The target was bacterioferritin.

Target sequence: MQPVSPRVVELLNDALTFELTVTNTYFLNARMLDAWGLPKLGKVFYDLSIDEMRDADDLIQRVLLFDGHPNVQRLGAIRVGETAEEMIVLALDSEKAAVAQFNASAKECHELGDHGTASVFEEMVLDEEKHADWFEAQLAAIERVGAPQYLAAQITTETP

Starting minibinder sequence: MTLAEELKKAREQAAKYERELADPNISPKERILANFRLNFYQPRGEDLAAFIAQLKRELEEARQ

All structures and changes in binding described here were computed, and none was measured.

## Mutant 1: R44M and F51A

With the binder substitutions R44M and F51A, predicted affinity fell relative to the starting design. R44, on the binder's second helix, had hydrogen-bonded to target N24 and lain against F27. Methionine reached target F27, Y46 and I50 but lost the hydrogen bond. On the third helix, F51 had covered target F27 and L28, whereas alanine only grazed R31. The binder shifted, and its L55 left target N24. Either substitution could have been responsible, and neither was kept.

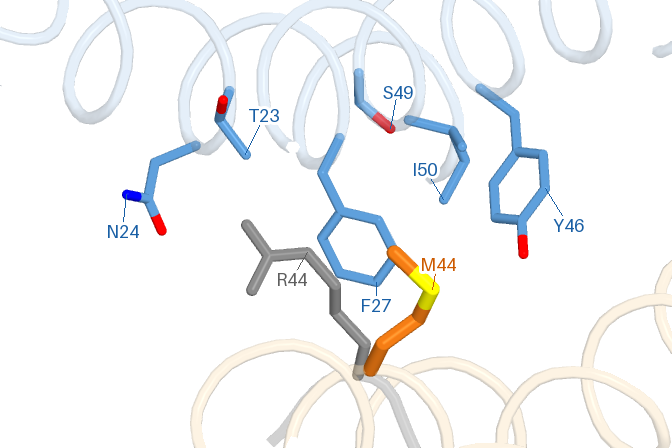
Binder R44M near target N24, F27, Y46 and I50, with the old side chain gray, the new one orange and target residues blue. Throughout, dashed lines are the polar contacts of just the one model drawn; some don't hold up in repeat predictions, and the text doesn't count them.

## Mutant 2: E6I and K29E

Combining E6I with K29E made a much poorer predicted binder, with no reliable placement on the target. In the starting design, E6 on the first helix rested against target Y46. K29, on the second, formed a salt bridge with target D67 and touched L64 while hydrogen-bonding to its backbone. Glutamate there could donate no such bond and would probably repel D67, though E6I may also have contributed.

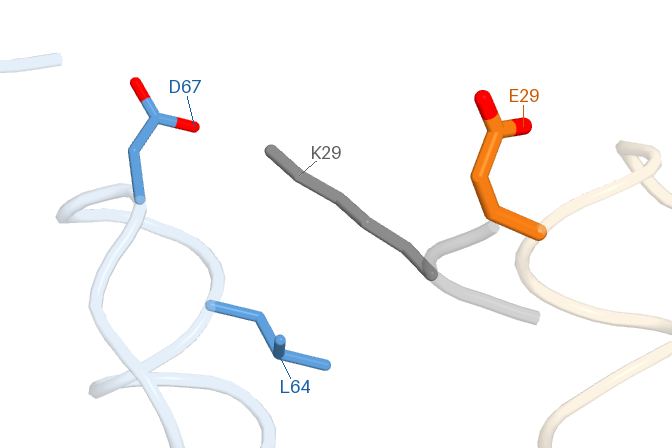
K29E beside target L64 and D67, with the mutant laid onto the earlier pose.

## Mutant 3: R44E and A62S

Predicted affinity dropped sharply with R44E and A62S, and the modelled pose became uncertain. Binder A62, on the third helix, had only brushed target L75. R44 seemed the likelier source of the loss, since a shorter, negative side chain would struggle to reproduce its contacts with target N24 and F27. The starting design remained the running best.

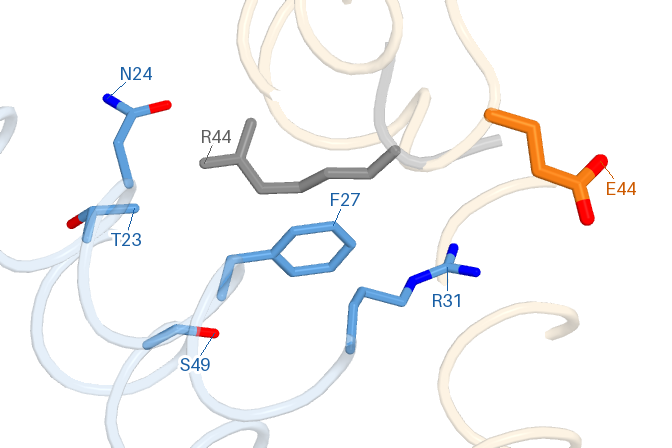
R44E among target T23, N24, F27 and R31.

## Mutant 4: K29L and Y41W

The pair K29L and Y41W left the modelled interaction much weaker, without a trustworthy pose. Leucine at binder position 29 could offer a nonpolar surface to target L64, but neither the backbone hydrogen bond nor a charge to pair with D67. Y41, farther along the second helix, had lain against target M53. This mutant alone could not separate the two effects.

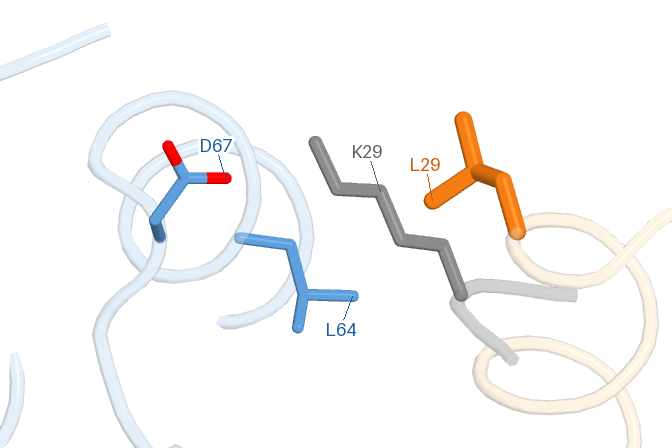
K29L next to target L64 and D67, with the mutant superimposed on the earlier pose.

## Mutant 5: Y41W

On its own, Y41W raised predicted affinity. Tryptophan kept the contact with target M53 and extended to I50, while binder L55 gained a contact with target L28. The larger ring probably covered this nonpolar patch more fully. The result also pointed to K29L as the damaging substitution in the previous mutant. The Y41W design became the running best.

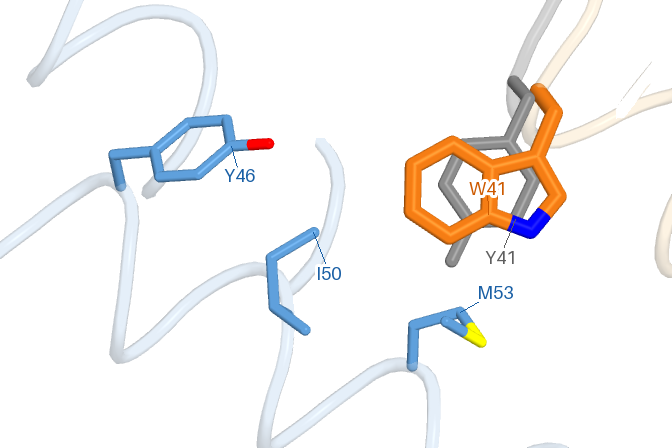
Y41W with target Y46, I50 and M53.

## Mutant 6: L3I and I32E

Adding L3I and I32E decreased predicted affinity. On the binder's first helix, a glancing contact between L3 and target R31 gave way to an equally light one with D34. On the second, glutamate still met target L64 as I32 had, but placed a charge against a nonpolar side chain, a plausible cost. Binder L55 also lost target L28. Both substitutions were dropped.

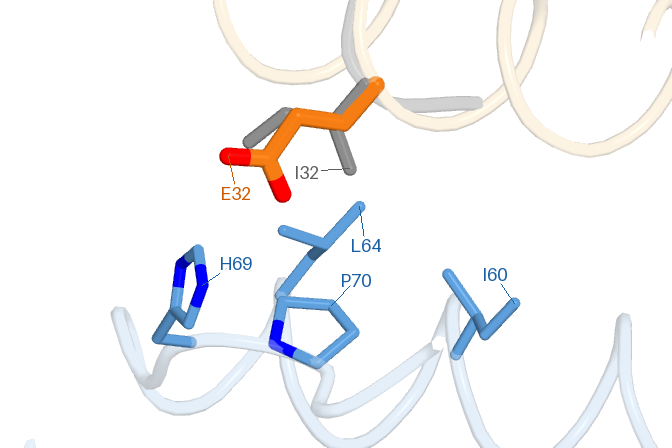
I32E near target I60, L64 and P70.

## Mutant 7: R44F

The single substitution R44F produced a far poorer predicted binder. Phenylalanine touched target F27 and Y46 but could not hydrogen-bond to N24. The pose moved: binder F51 left target F27, L55 left N24, and E6 traded a salt bridge with target R31 for one with K43, close to the like charge of target D47. Arginine's long stem and polar tip apparently held the binder in a position that nonpolar contact alone could not maintain.

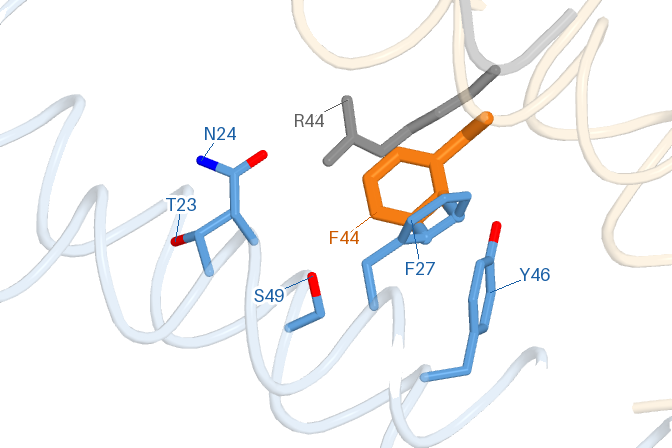
R44F among target N24, F27 and Y46.

## Mutant 8: R44E and K56E

When R44E was paired with K56E, predicted affinity fell steeply and no dependable pose emerged. In the running best, K56 on the binder's third helix lay against target L28. Its share of the loss was unknown, but the result agreed with the earlier R44E mutant and with a need for arginine beside target N24 and F27.

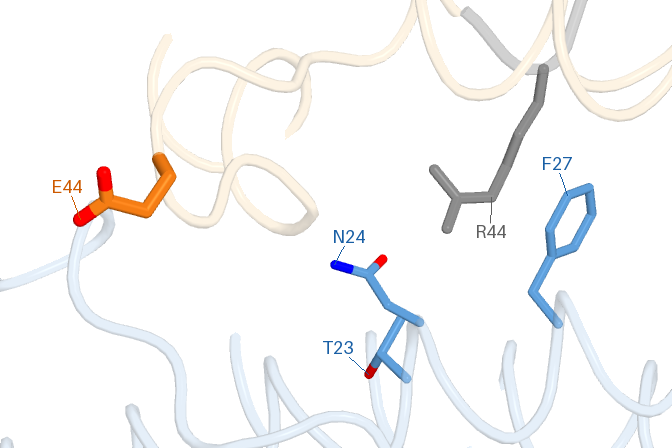
R44E near target T23, N24 and F27, with the mutant overlaid on the earlier pose.

## Mutant 9: E6Q and K9R

The modelled interaction got stronger with E6Q and K9R, both on the binder's first helix. Glutamine replaced the salt bridge from E6 to target R31 with a hydrogen bond and stayed against Y46. R9, like the lysine before it, sat near the positive charge of target R54. Binder A62 also settled against target L75. These modest differences did not clearly explain the gain or assign it to either substitution. Both entered the running best.

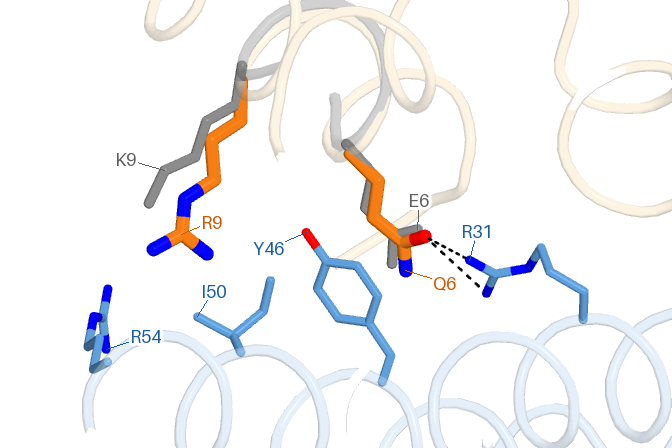
E6Q and K9R with target R31, Y46, I50 and R54.

## Mutant 10: Q6R and R44F

Together, Q6R and R44F caused a large decrease in predicted affinity. Binder R6 formed a salt bridge with target D34 in place of the hydrogen bond to R31, keeping Y46. F44 again met target F27 and Y46 without bonding to N24. The binder shifted, pulling its L48 and F51 off target F27. Since R44F had been so costly alone, this said little about Q6R.

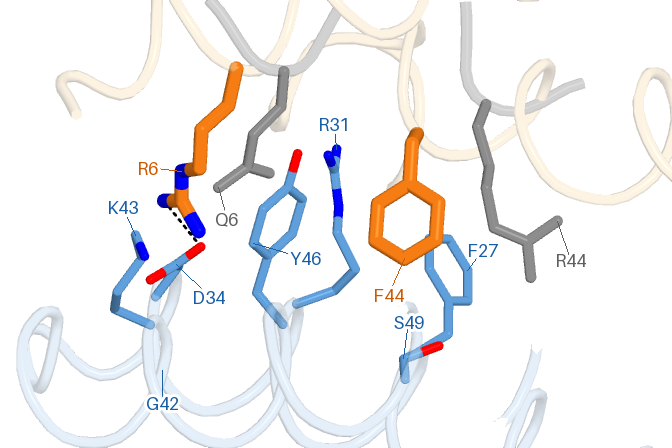
R44F and Q6R with target F27, R31, D34 and Y46.

## Mutant 11: D47S

D47S gave a poorer predicted binder. D47, in the loop between the binder's second and third helices, had made no lasting contact with the target. Serine touched target F27 and hydrogen-bonded to R31 through both side chain and backbone. However, binder Q6 lost its own bond to R31, and L48 and F51 left target F27, with F51 moving to D34 and A35. The new contacts may have been worth less than those displaced, and the running best stood.

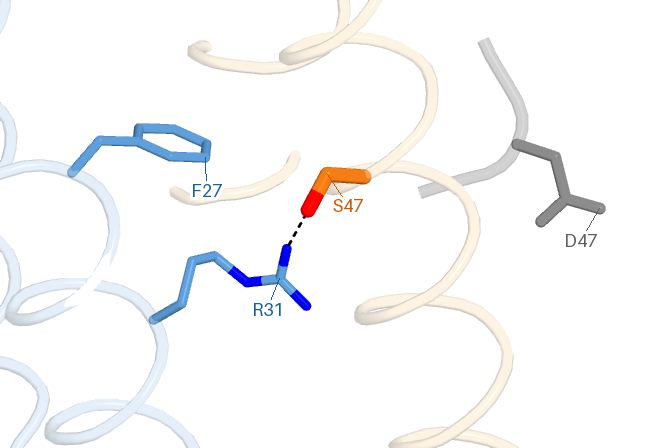
D47S beside target F27 and R31, with the old binder laid onto the new pose.

## Mutant 12: Q6R and D47S

Predicted affinity increased when Q6R and D47S were made together. Binder R6 exchanged glutamine's hydrogen bond to target R31 for a salt bridge with D34 and stayed on Y46, while S47 only skimmed R31. Binder L3 came against target R31, R9 hydrogen-bonded to Y46, and L55 reached I78, although L48, I52 and K56 each gave up some contact. Because D47S alone had lowered predicted affinity, Q6R appeared to supply the benefit, at least alongside serine. Both were carried into the new running best.

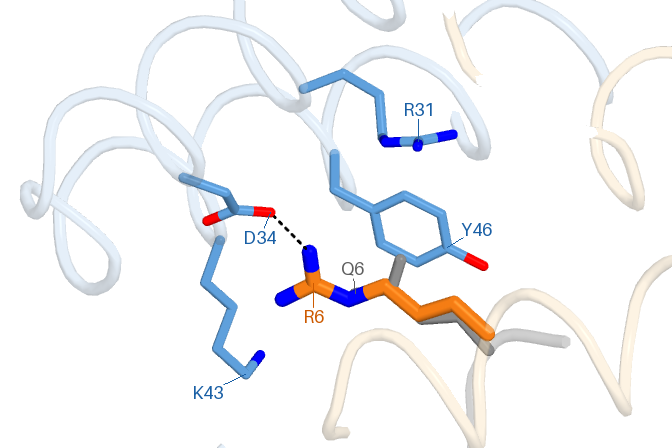
Q6R among target R31, D34, K43 and Y46.

## Mutant 13: L33F and S47G

With L33F and S47G, the modelled interaction weakened greatly and the binder could not be placed with confidence. L33, on its second helix, had nestled among target I60, Q61 and L64, a site that may fit leucine better than a rigid ring. S47 had little contact with target R31 to lose, but glycine could have loosened the loop. Neither explanation was tested separately.

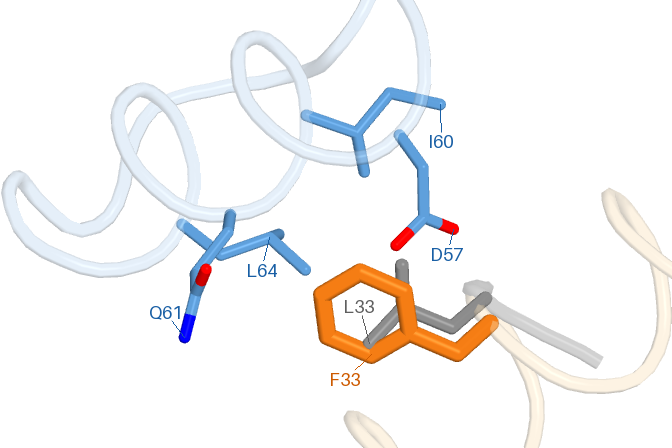
L33F near target I60, Q61 and L64.

## Mutant 14: F40L and E58R

F40L with E58R left predicted affinity about the same. Binder F40, on the second helix, had spanned target T23, I50 and M53, and the smaller leucine retained only M53. On the third helix, R58 lay against target L75, which glutamate had merely grazed. Binder R44 gained hydrogen bonds to target T23, and F36 reached A56. Gains may have offset losses, and the running best was unchanged.

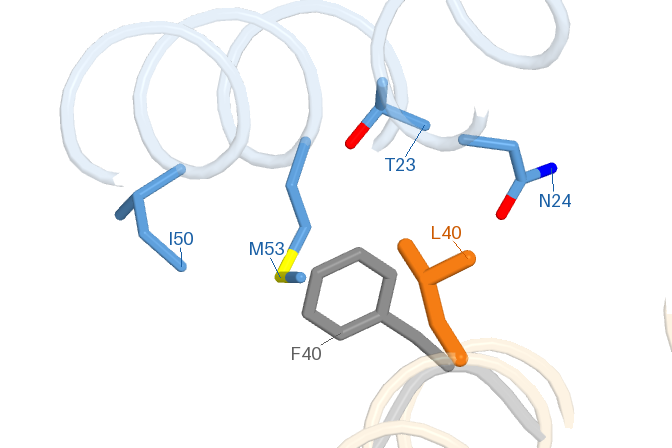
F40L with target T23, I50 and M53.

## Mutant 15: T2I

Predicted affinity fell markedly with T2I. Neither side chain at this position, just ahead of the binder's first helix, made steady contact with the target, so direct contacts did not explain the loss. Threonine can cap the start of a helix, and losing that may have altered the binder's shape. Elsewhere, binder L3 and L48 left target R31 as S47 and F51 engaged it, and R9 lost its hydrogen bond to target Y46.

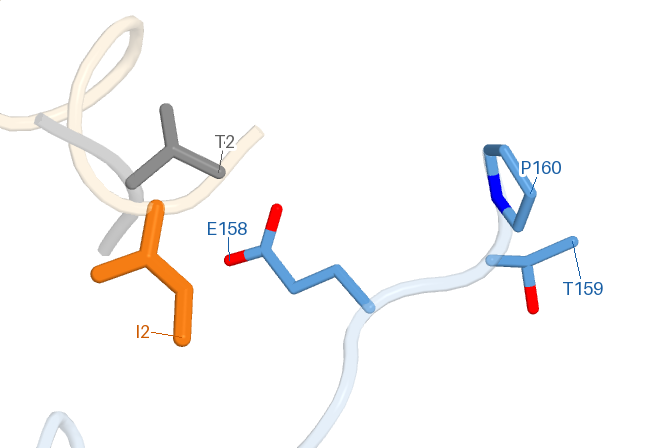
T2I with target E158, T159 and P160.

## Mutant 16: F51W

F51W made the design a much poorer predicted binder. Phenylalanine had rested on target F27, and tryptophan spread across N24, F27 and L28, while neighboring binder I52 lost L28. The larger ring may have crowded the third helix's fit. Broader contact did not help here, and phenylalanine stayed.

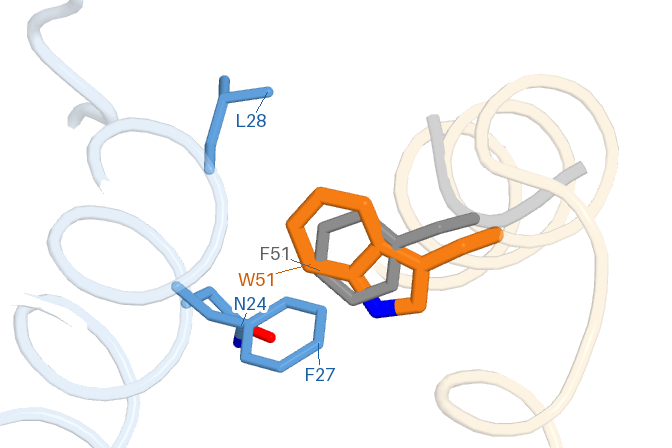
F51W beside target N24, F27 and L28.

## Mutant 17: I32V and L33R

A large fall in predicted affinity followed I32V and L33R. Binder V32 still touched target L64. R33 formed a salt bridge with target D57 and a hydrogen bond with Q61, but gave up leucine's contacts with I60 and L64. Farther away, binder L3 and L48 left target R31, and R9 lost its bond to Y46. The new polar contacts probably failed to replace leucine's nonpolar fit, though the shorter valine may have shared the blame.

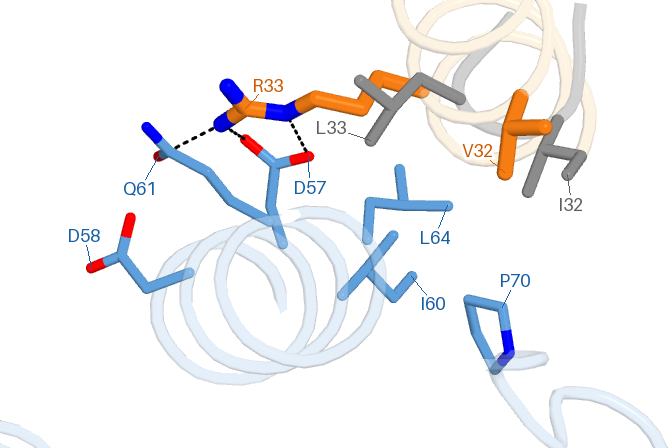
L33R and I32V near target D57, I60, Q61 and L64.

## Mutant 18: F40Y and R44L

The modelled interaction became far weaker with F40Y and R44L. Binder Y40 kept phenylalanine's contacts and added hydrogen bonds to target S49 and the backbone of I50. L44 touched target F27 and Y46 but lost N24. The pose shifted, taking binder F51 off target F27 and I52 off L28. The resemblance to R44F suggested R44L as the main cause, leaving the effect of F40Y unresolved.

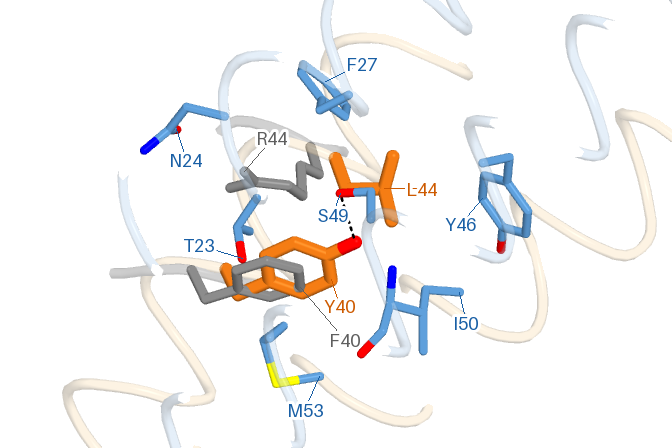
F40Y and R44L among target T23, N24, F27, Y46, S49 and I50.

## The overall best

Mutant 12 was the best design. It differed from the start by E6R, K9R, Y41W and D47S, had much higher predicted affinity, and was modelled with a confident interface.

Final minibinder sequence: MTLAERLKRAREQAAKYERELADPNISPKERILANFRLNFWQPRGESLAAFIAQLKRELEEARQ

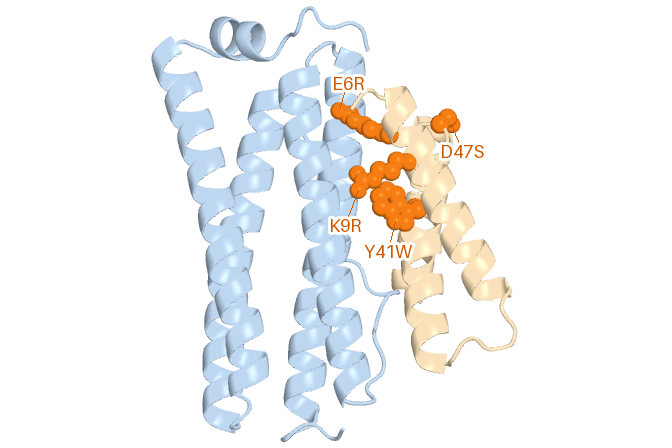
The final complex, with the target pale blue, the binder pale orange and side chains that differ from the start as orange spheres.

## What the predictions favored

The predictions favored a largely nonpolar second helix held by positive side chains near either end. Binder R44 served target N24 and F27, and K29 served target D67 and the L64 backbone. Every mutant that made either position nonpolar or acidic was a poorer predicted binder. Between them, I32 and L33 covered the area around target L64, and tryptophan suited position 41 over I50 and M53. Position 40 tolerated leucine as well as phenylalanine, at least alongside E58R. F36 and R37, the latter paired with target D57, were never varied.

On the third helix, the predictions favored phenylalanine at position 51 against target F27, flanked by aliphatic side chains toward R31, L28 and I78. On the first, they favored arginine at position 6 facing target D34, in the company of R9 and S47, with threonine retained at position 2.

They argued against extra bulk at position 51 and, less firmly, against charged or aromatic replacements at position 33 or a charge at 32. New contacts generally failed to raise predicted affinity when they displaced the binder from target N24, F27 or L64.